Side-chain requirements of a minibinder against an EthD domain-containing protein

The target is a bacterial EthD domain-containing protein, and the sequence used here may represent a single domain of it. The binding site lies on helices and combines a patch of hydrophobic side chains with several charged residues, most of them acidic.

Target sequence: MFTLITTVRKNPDVSREDFREFMELVYGPIYAELPQIQEYIHYYVSDQTLGLENQQIDAIVRISFQSREEMHDALQSGSYKQAQEMRRRYMGSTPTGIHSVVVEKTVKFV

Starting sequence of the 75-residue minibinder: SERVKMLREISLLILKLIMNGVLEESERSAIKSSLKAAKKKYGLTDEDVEFIRKKAEKAIKEYIKERDKANGRNQ

Predicted starting complex, target first:
């Protein structure tokens, strides 16, 4: 299992509602149809603050592939490339708008 | 969840109609039939489907314009 966690910040000129509609109605469905994906989850971050102001993340995405090689195959698909082009209007580019990390270890206590 | 399955299925069918330019009549008809079946499967009204369609169209409107310009300029 090859898992990425990605933080996403929407573009400033896009409303929260328009961002979430894009994510749920366009972006998510396109990714979910990729045959290499094993798990794909969106967390939409609340306005409720628990800390410092630098927590301006709009969404967190968990995506899993069967392997790193399966991820690379998915990245070559026309559907993925279309999704990447579409998202430019809604979220910032790496590293300020989109930041991904590779998960080394997962422990599930419940 | 059932809501996520519904959104995934409905949105993809709508996107196929919007993004595929000029479709063959049989292909368009097949997609429309699948959309009608999915609407019935999830108990949606015509208004529900129209709402989803409008939001999907809005979300990709600028992408389609940019793609169409790029294709025209590249030829």
């Amino acid at each position: 299992m090859f898992t990425l966690i990605t933080t996403v910040r929407k573009n400033p000129d896009v409303s929260r509602e328009d961002f979430r509609e894009f994510m749920e109605l366009v972006y998510g469905p396109i990714y979910a149809e990729l045959p290499q994906i094993q798990e794909y989850i969106h967390y939409y971050v609340s306005d409720q603050t628990l800390g410092l102001e630098n927590q301006q993340i709009d969404a967190i995405v968990r995506i899993s592939f069967q392997s790193r090689e399966e991820m690379h195959d998915a990245l070559q698909s026309g559907s993925y490339k279309q999704a990447q082009e579409m998202r430019r209007r809604y979220m910032g580019s790496t590293p300020t708008g989109i930041h991904s990390v590779v998960v080394e270890k997962t422990v599930k206590f419940v | 969840s059932e809501r996520v399955k519904m959104l995934r299925e409905i949105s993809l069918l709508i996107l196929k109609l919007i993004m595929n330019g000029v479709l063959e009549e049989s292909e368009r008809s097949a997609i429309k039939s699948s959309l009608k079946a999915a609407k019935k499967k999830y108990g949606l009204t015509d208004e529900d489907v129209e709402f989803i369609r409008k939001k999907a169209e809005k979300a990709i409107k600028e992408y389609i314009k940019e793609r169409d310009k790029a294709n025209g300029r590249n030829q």

All structures and mutational effects described here come from computation, not from experiment.

On the target, Phe22, Leu25, Val26, Pro29, Ile30, Ala32 and Met86 provide nonpolar surface. Asp18, Glu21, Glu33 and Glu85 supply negative charge, and Gln82, Arg89 and Tyr90 complete the site. The starting binder meets this surface with its first and third helices. Each variant is built on, and compared with, the best design so far, called the working design.

If p.Ala59Thr and p.Tyr63Thr are tested together, the variant is predicted to come out behind the starting design. In the binder's third helix, Ala59 rests against target Phe22, while Tyr63 lies across target Gln82, Glu85 and Met86. The variant cannot be placed reliably on the target. Loss of the aromatic surface is a plausible cause, although neither mutation is isolated.

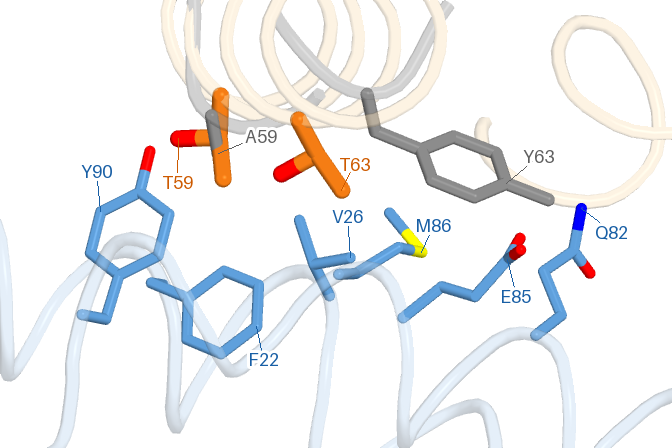
The p.Ala59Thr and p.Tyr63Thr mutations near target Phe22, Gln82, Glu85 and Met86, with old side chains gray, new ones orange and target residues blue. Throughout, dashed lines are the polar contacts of just the one model drawn; only those that persist from model to model count as bonds in the text.

When p.Ile52Leu and p.Lys55Arg are applied, binding is expected to weaken. Binder Ile52 only grazes target Leu25, whereas Lys55, a turn further along the third helix, lies against target Glu21 and Leu25 and forms a salt bridge with the glutamate. No dependable complex emerges. Both mutations conserve charge, so altered shape may be responsible.

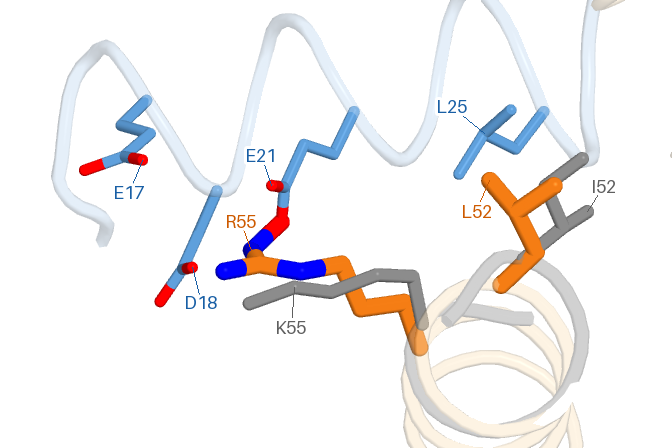
The p.Ile52Leu and p.Lys55Arg mutations near target Asp18, Glu21 and Leu25.

The pair p.Leu12Lys and p.Lys55Arg is predicted to be affinity-reducing. Leu12, in the binder's first helix, contacts target Pro29 and Glu33. A lysine could in principle pair with that glutamate, but it sacrifices hydrophobic character. The variant's binding mode is uncertain, and either mutation could carry the cost.

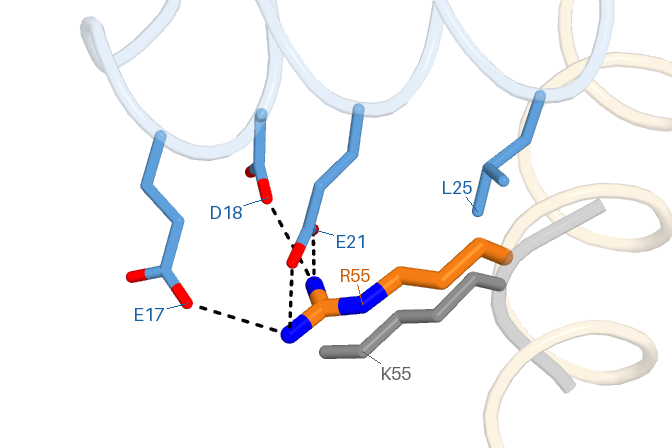
The p.Lys55Arg mutation near target Asp18, Glu21 and Leu25.

Computation for p.Met19Arg gives weaker binding. Met19, also in the binder's first helix, sits against target Gln82 and Met86. The arginine variant has no reliable placement, which suggests that a charged group is a poor substitute for a flexible, nonpolar side chain here.

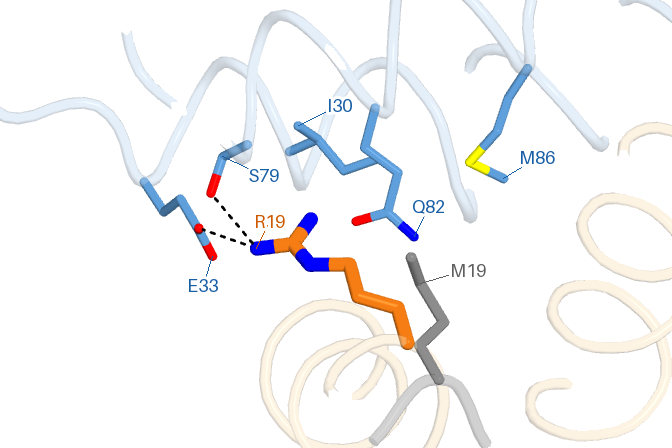
The p.Met19Arg mutation near target Gln82 and Met86.

If p.Leu15Ile and p.Glu62Pro are tested, the variant is predicted to come out far ahead of the starting design. Binder position 15 still contacts target Val26, and position 62 still contacts target Arg89, so the contacts alone do not explain the gain. Isoleucine may fit the hydrophobic patch better, or proline may constrain the third helix favorably. Both mutations enter the working design.

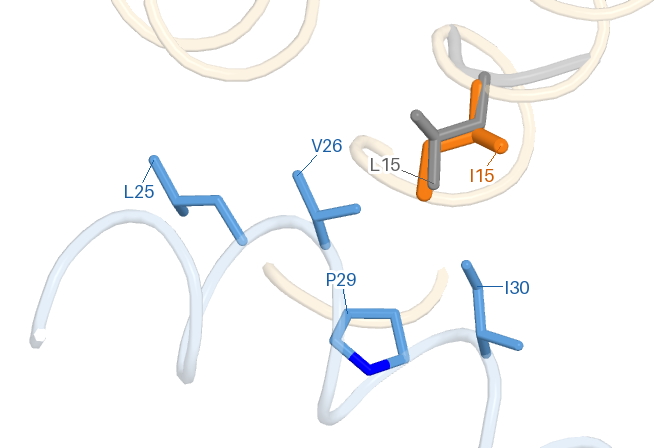
The p.Leu15Ile mutation near target Leu25, Val26, Pro29 and Ile30.

When p.Arg8Tyr, p.Lys55Glu and p.Ala59Val are applied, binding is expected to weaken greatly. In the working design, binder Arg8 hydrogen-bonds to the backbone of target Ala32 and pairs with target Glu33, Lys55 pairs with target Glu21, and Ala59 touches target Phe22 and Tyr90. The variant yields no trustworthy complex. Losing those salt bridges and placing an acid beside target Glu21 probably contribute, but the individual effects cannot be separated.

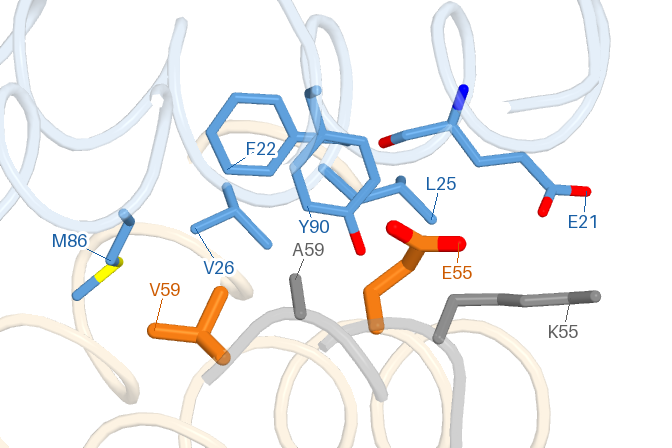
The p.Lys55Glu and p.Ala59Val mutations, laid onto the earlier design's pose, near target Glu21, Phe22, Leu25 and Tyr90.

The mutation p.Ala59Glu is predicted to be strongly affinity-reducing. The alanine's contact with target Phe22 and Tyr90 gives way to an undetermined binding mode. A carboxylate here would lie among aromatic rings and near target Asp18 and Glu21, so both desolvation and repulsion are likely penalties.

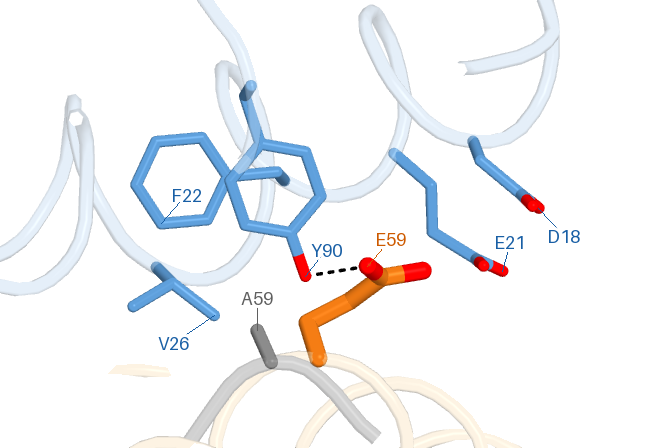
The p.Ala59Glu mutation near target Asp18, Glu21, Phe22 and Tyr90.

For p.Met19Trp, the computed result is much weaker binding, with no well-defined complex. Tryptophan remains hydrophobic, but its rigid ring system may not fit where methionine meets target Gln82 and Met86. Together with the arginine result, this suggests that binder position 19 has little room for larger residues.

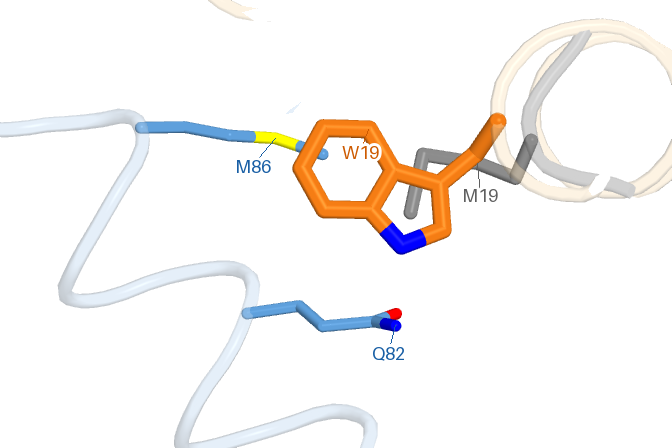
The p.Met19Trp mutation near target Gln82 and Met86.

If p.Ser11Glu is tested, it is predicted to fall far behind the working design. Ser11, in the binder's first helix, nestles against target Leu25 and Pro29 and hydrogen-bonds to the Leu25 backbone. The variant's position on the target is unresolved. Glutamate lacks the hydroxyl donor and probably forces a longer, charged side chain into a close, largely nonpolar contact.

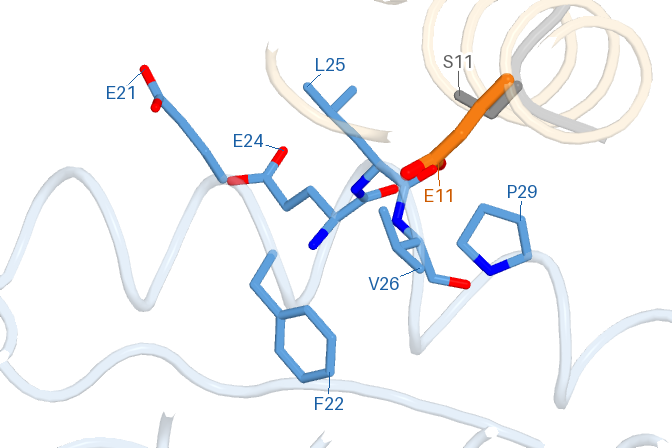
The p.Ser11Glu mutation, laid onto the earlier design's pose, near target Glu24, Leu25 and Pro29.

When p.Ala56Tyr and p.Ala59Trp are applied, binding is expected to weaken sharply. Binder Ala56 makes only glancing contact with target Val26, and Ala59 faces target Phe22 and Tyr90. No reliable arrangement is found for the variant, perhaps because large aromatic residues on successive turns hold the third helix away from the target.

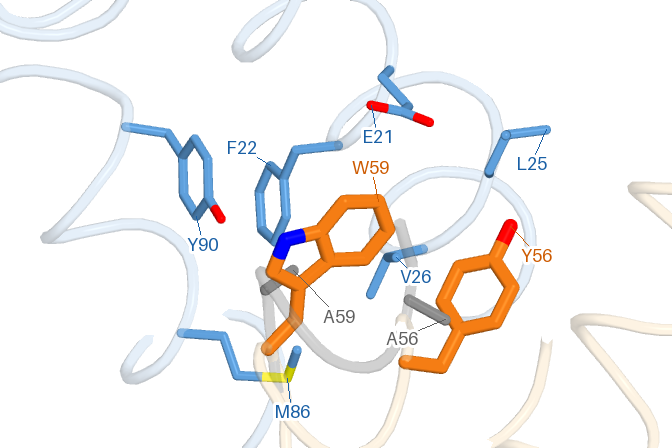
The p.Ala56Tyr and p.Ala59Trp mutations near target Phe22, Leu25, Val26 and Tyr90.

The prediction for p.Ala59His is enhanced affinity. Histidine keeps the contacts with target Phe22 and Tyr90, reaches target Asp18 and Glu21, and hydrogen-bonds to Glu21 and Tyr90. Its compact polar ring appears to suit this aromatic and acidic setting in a way that the earlier replacements may not. Elsewhere, binder Ile15 gains contact with target Ile30, and binder Lys16 and Lys58 form salt bridges with target Glu33 and Glu21, respectively, while binder Arg3 loses its bridge to target Glu24. The histidine is carried forward.

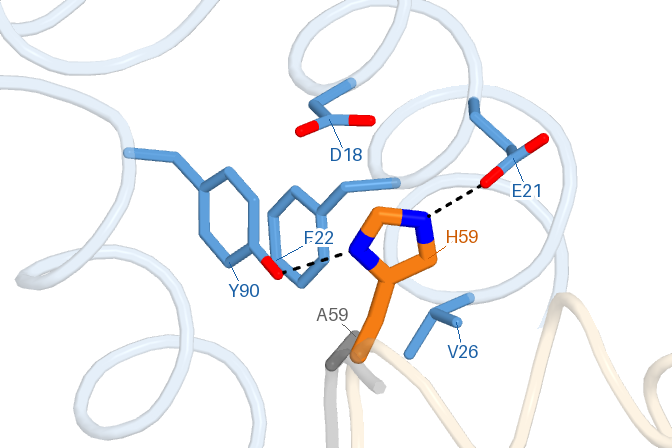
The p.Ala59His mutation near target Asp18, Glu21, Phe22 and Tyr90.

Computation for p.Lys55Arg with p.His59Ala gives much weaker binding. Arginine reproduces the lysine's contacts with target Glu21 and Leu25, including the salt bridge. Alanine touches target Phe22 and bonds to target Tyr90 through its own backbone, but no longer reaches the acidic residues. The salt bridges just gained by binder Lys16 and Lys58 also disappear. These changes point toward the missing histidine, although a cost from arginine is not excluded.

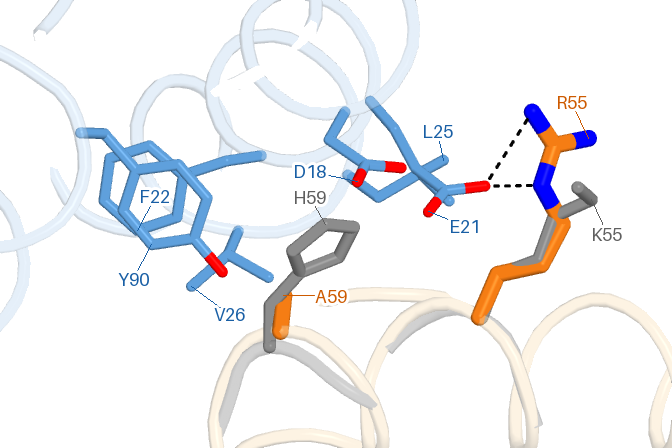
The p.Lys55Arg and p.His59Ala mutations near target Glu21, Phe22, Leu25 and Tyr90.

If p.Leu12Ile and p.Glu24Pro are tested, the variant is expected to come out ahead of the working design. Binder Ile12 retains contact with target Pro29 and Glu33 and adds target Ile30, extending its hydrophobic packing. Binder position 24 lies in a loop and has no persistent target contact before or after, though proline may stiffen that loop. Either effect could contribute, and both mutations are kept.

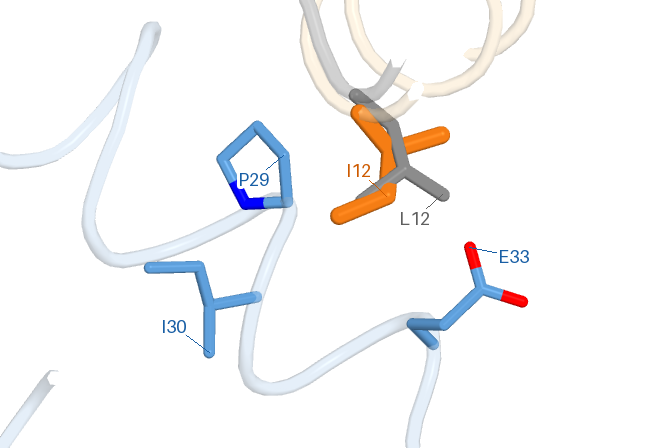
The p.Leu12Ile mutation near target Pro29, Ile30 and Glu33.

When p.Tyr63Val is applied, binding is predicted to weaken. Valine still meets target Glu85 and Met86 but falls short of target Gln82. The length and broad face of tyrosine therefore seem useful for spanning this part of the target helix.

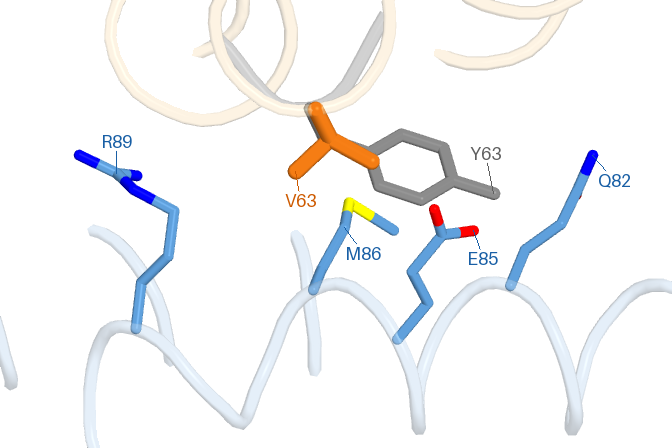
The p.Tyr63Val mutation near target Gln82, Glu85 and Met86.

The combination of p.Arg3Ala, p.Arg8Ala and p.Arg67Leu is modelled as affinity-reducing. Binder position 3 has no lasting target contact in either form, and position 67 loses only a marginal one with target Gln82. Position 8 exchanges its packing and backbone hydrogen bond at target Ala32 for contact with target Pro29, and binder Tyr63 loses touch with target Gln82. Removing positive charge opposite an acidic site may add to these losses.

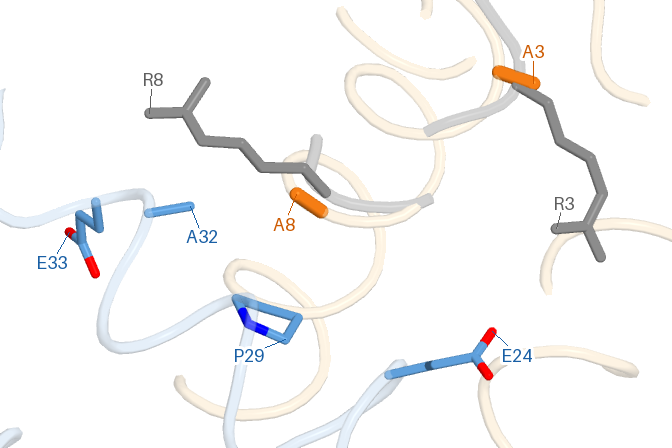
The p.Arg3Ala and p.Arg8Ala mutations near target Glu24, Pro29, Ala32 and Glu33.

For p.Arg8Glu with p.Tyr63Thr, the computed result is far weaker binding. Binder Glu8 touches target Pro29 and Ala32 but lacks the backbone hydrogen bond and brings negative charge near target Glu33. Binder Thr63, like valine, keeps target Glu85 and Met86 but misses Gln82. A new contact between binder Ile60 and target Met86 apparently does not compensate.

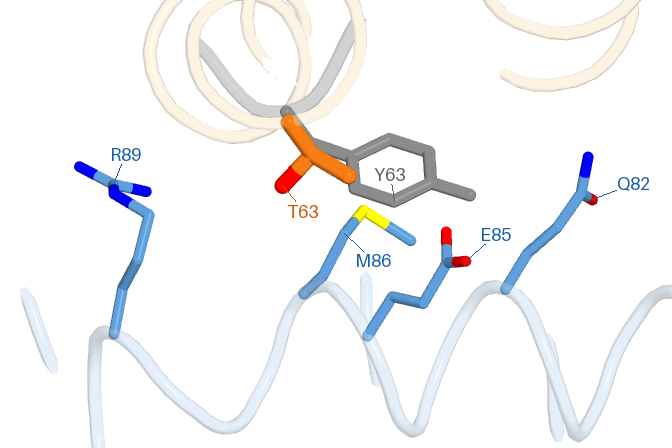
The p.Tyr63Thr mutation near target Gln82, Glu85 and Met86.

If p.Lys5Arg, p.Phe51Glu and p.Ala56Ile are tested, the variant is predicted to come out ahead of the working design. Binder positions 5 and 51 make no consistent target contact before or after. Ile56 settles against target Leu25 and Val26, where alanine only brushed the valine. This added packing is a plausible source of the gain, but it is not isolated. All three mutations are retained, although binder Arg8 loses its hydrogen bond to target Ala32 and binder Lys55 its salt bridge to target Glu21.

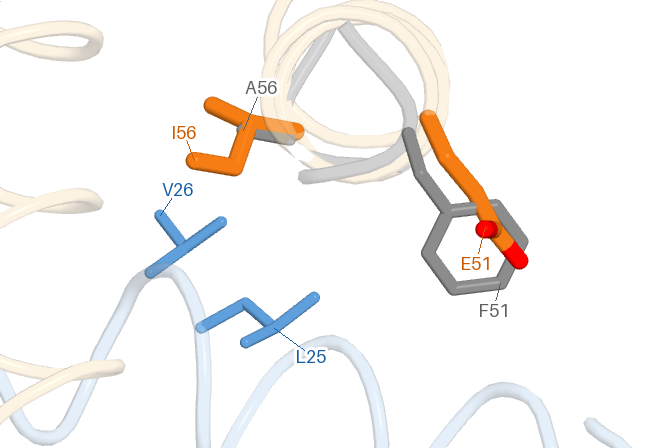
The p.Phe51Glu and p.Ala56Ile mutations, shown with target Leu25 and Val26.

When p.Lys55Ala is applied, binding is expected to remain about the same. Alanine keeps contact with target Glu21 and gives up target Leu25. The lysine may matter little by now because its salt bridge is already absent and binder Ile56 also covers that leucine. The working design keeps Lys55.

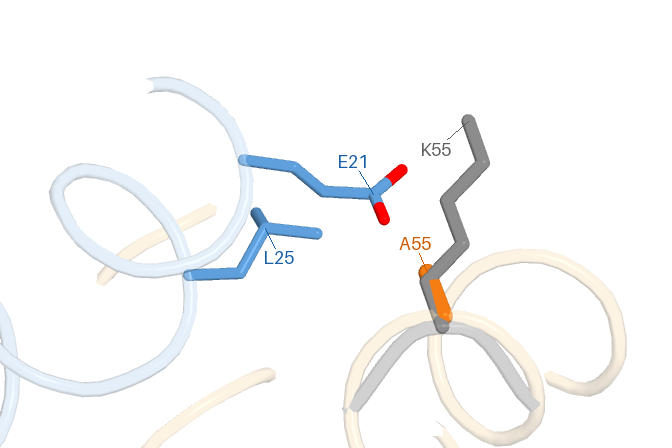
The p.Lys55Ala mutation near target Glu21 and Leu25.

On its own, p.His59Ala is predicted to be affinity-reducing. The ring's packing against target Asp18, Glu21, Phe22 and Tyr90 is lost along with its hydrogen bonds, leaving only a bond from the binder backbone to target Tyr90. This supports a direct contribution from the histidine, which stays in place.

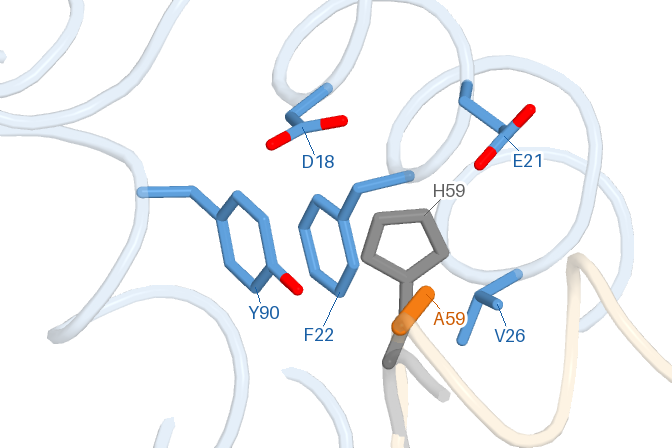
The p.His59Ala mutation near target Asp18, Glu21, Phe22 and Tyr90.

The best design overall carries p.Lys5Arg, p.Leu12Ile, p.Leu15Ile, p.Glu24Pro, p.Phe51Glu, p.Ala56Ile, p.Ala59His and p.Glu62Pro. It is predicted to be far better than the starting design, and its interface is modelled with confidence.

Final sequence: SERVRMLREISILIIKLIMNGVLPESERSAIKSSLKAAKKKYGLTDEDVEEIRKKIEKHIKPYIKERDKANGRNQ

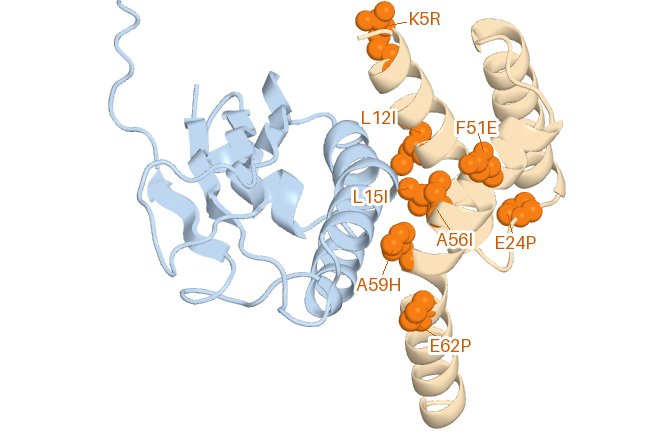
The final complex, with the target pale blue, the binder pale orange and the side chains that differ from the start as orange spheres.

The predictions favor a binder that covers target Leu25, Val26, Pro29 and Ile30 with medium-sized aliphatic side chains, here isoleucines at binder positions 12, 15 and 56, although each was introduced alongside other mutations. On the first helix, they also favor a small hydrogen-bonding serine at 11 and a flexible methionine at 19. On the third, the best-supported preferences are histidine at 59, where the target's aromatic and acidic residues meet, and tyrosine at 63, spanning target Gln82, Glu85 and Met86. Binder Pro62 is compatible with contact at target Arg89.

Around this core, binder Lys16 and Lys58 complement the target's acids, and designs that keep Arg8 fare better, while the side chain of Lys55 appears dispensable in the final design. The predictions disfavor glutamate at binder positions 11 and 59, arginine or tryptophan at 19, short side chains at 63, and bulky aromatic residues at 56 and 59 together. Arginine at 55 also warrants caution, since every variant containing it falls behind, though it is never examined alone.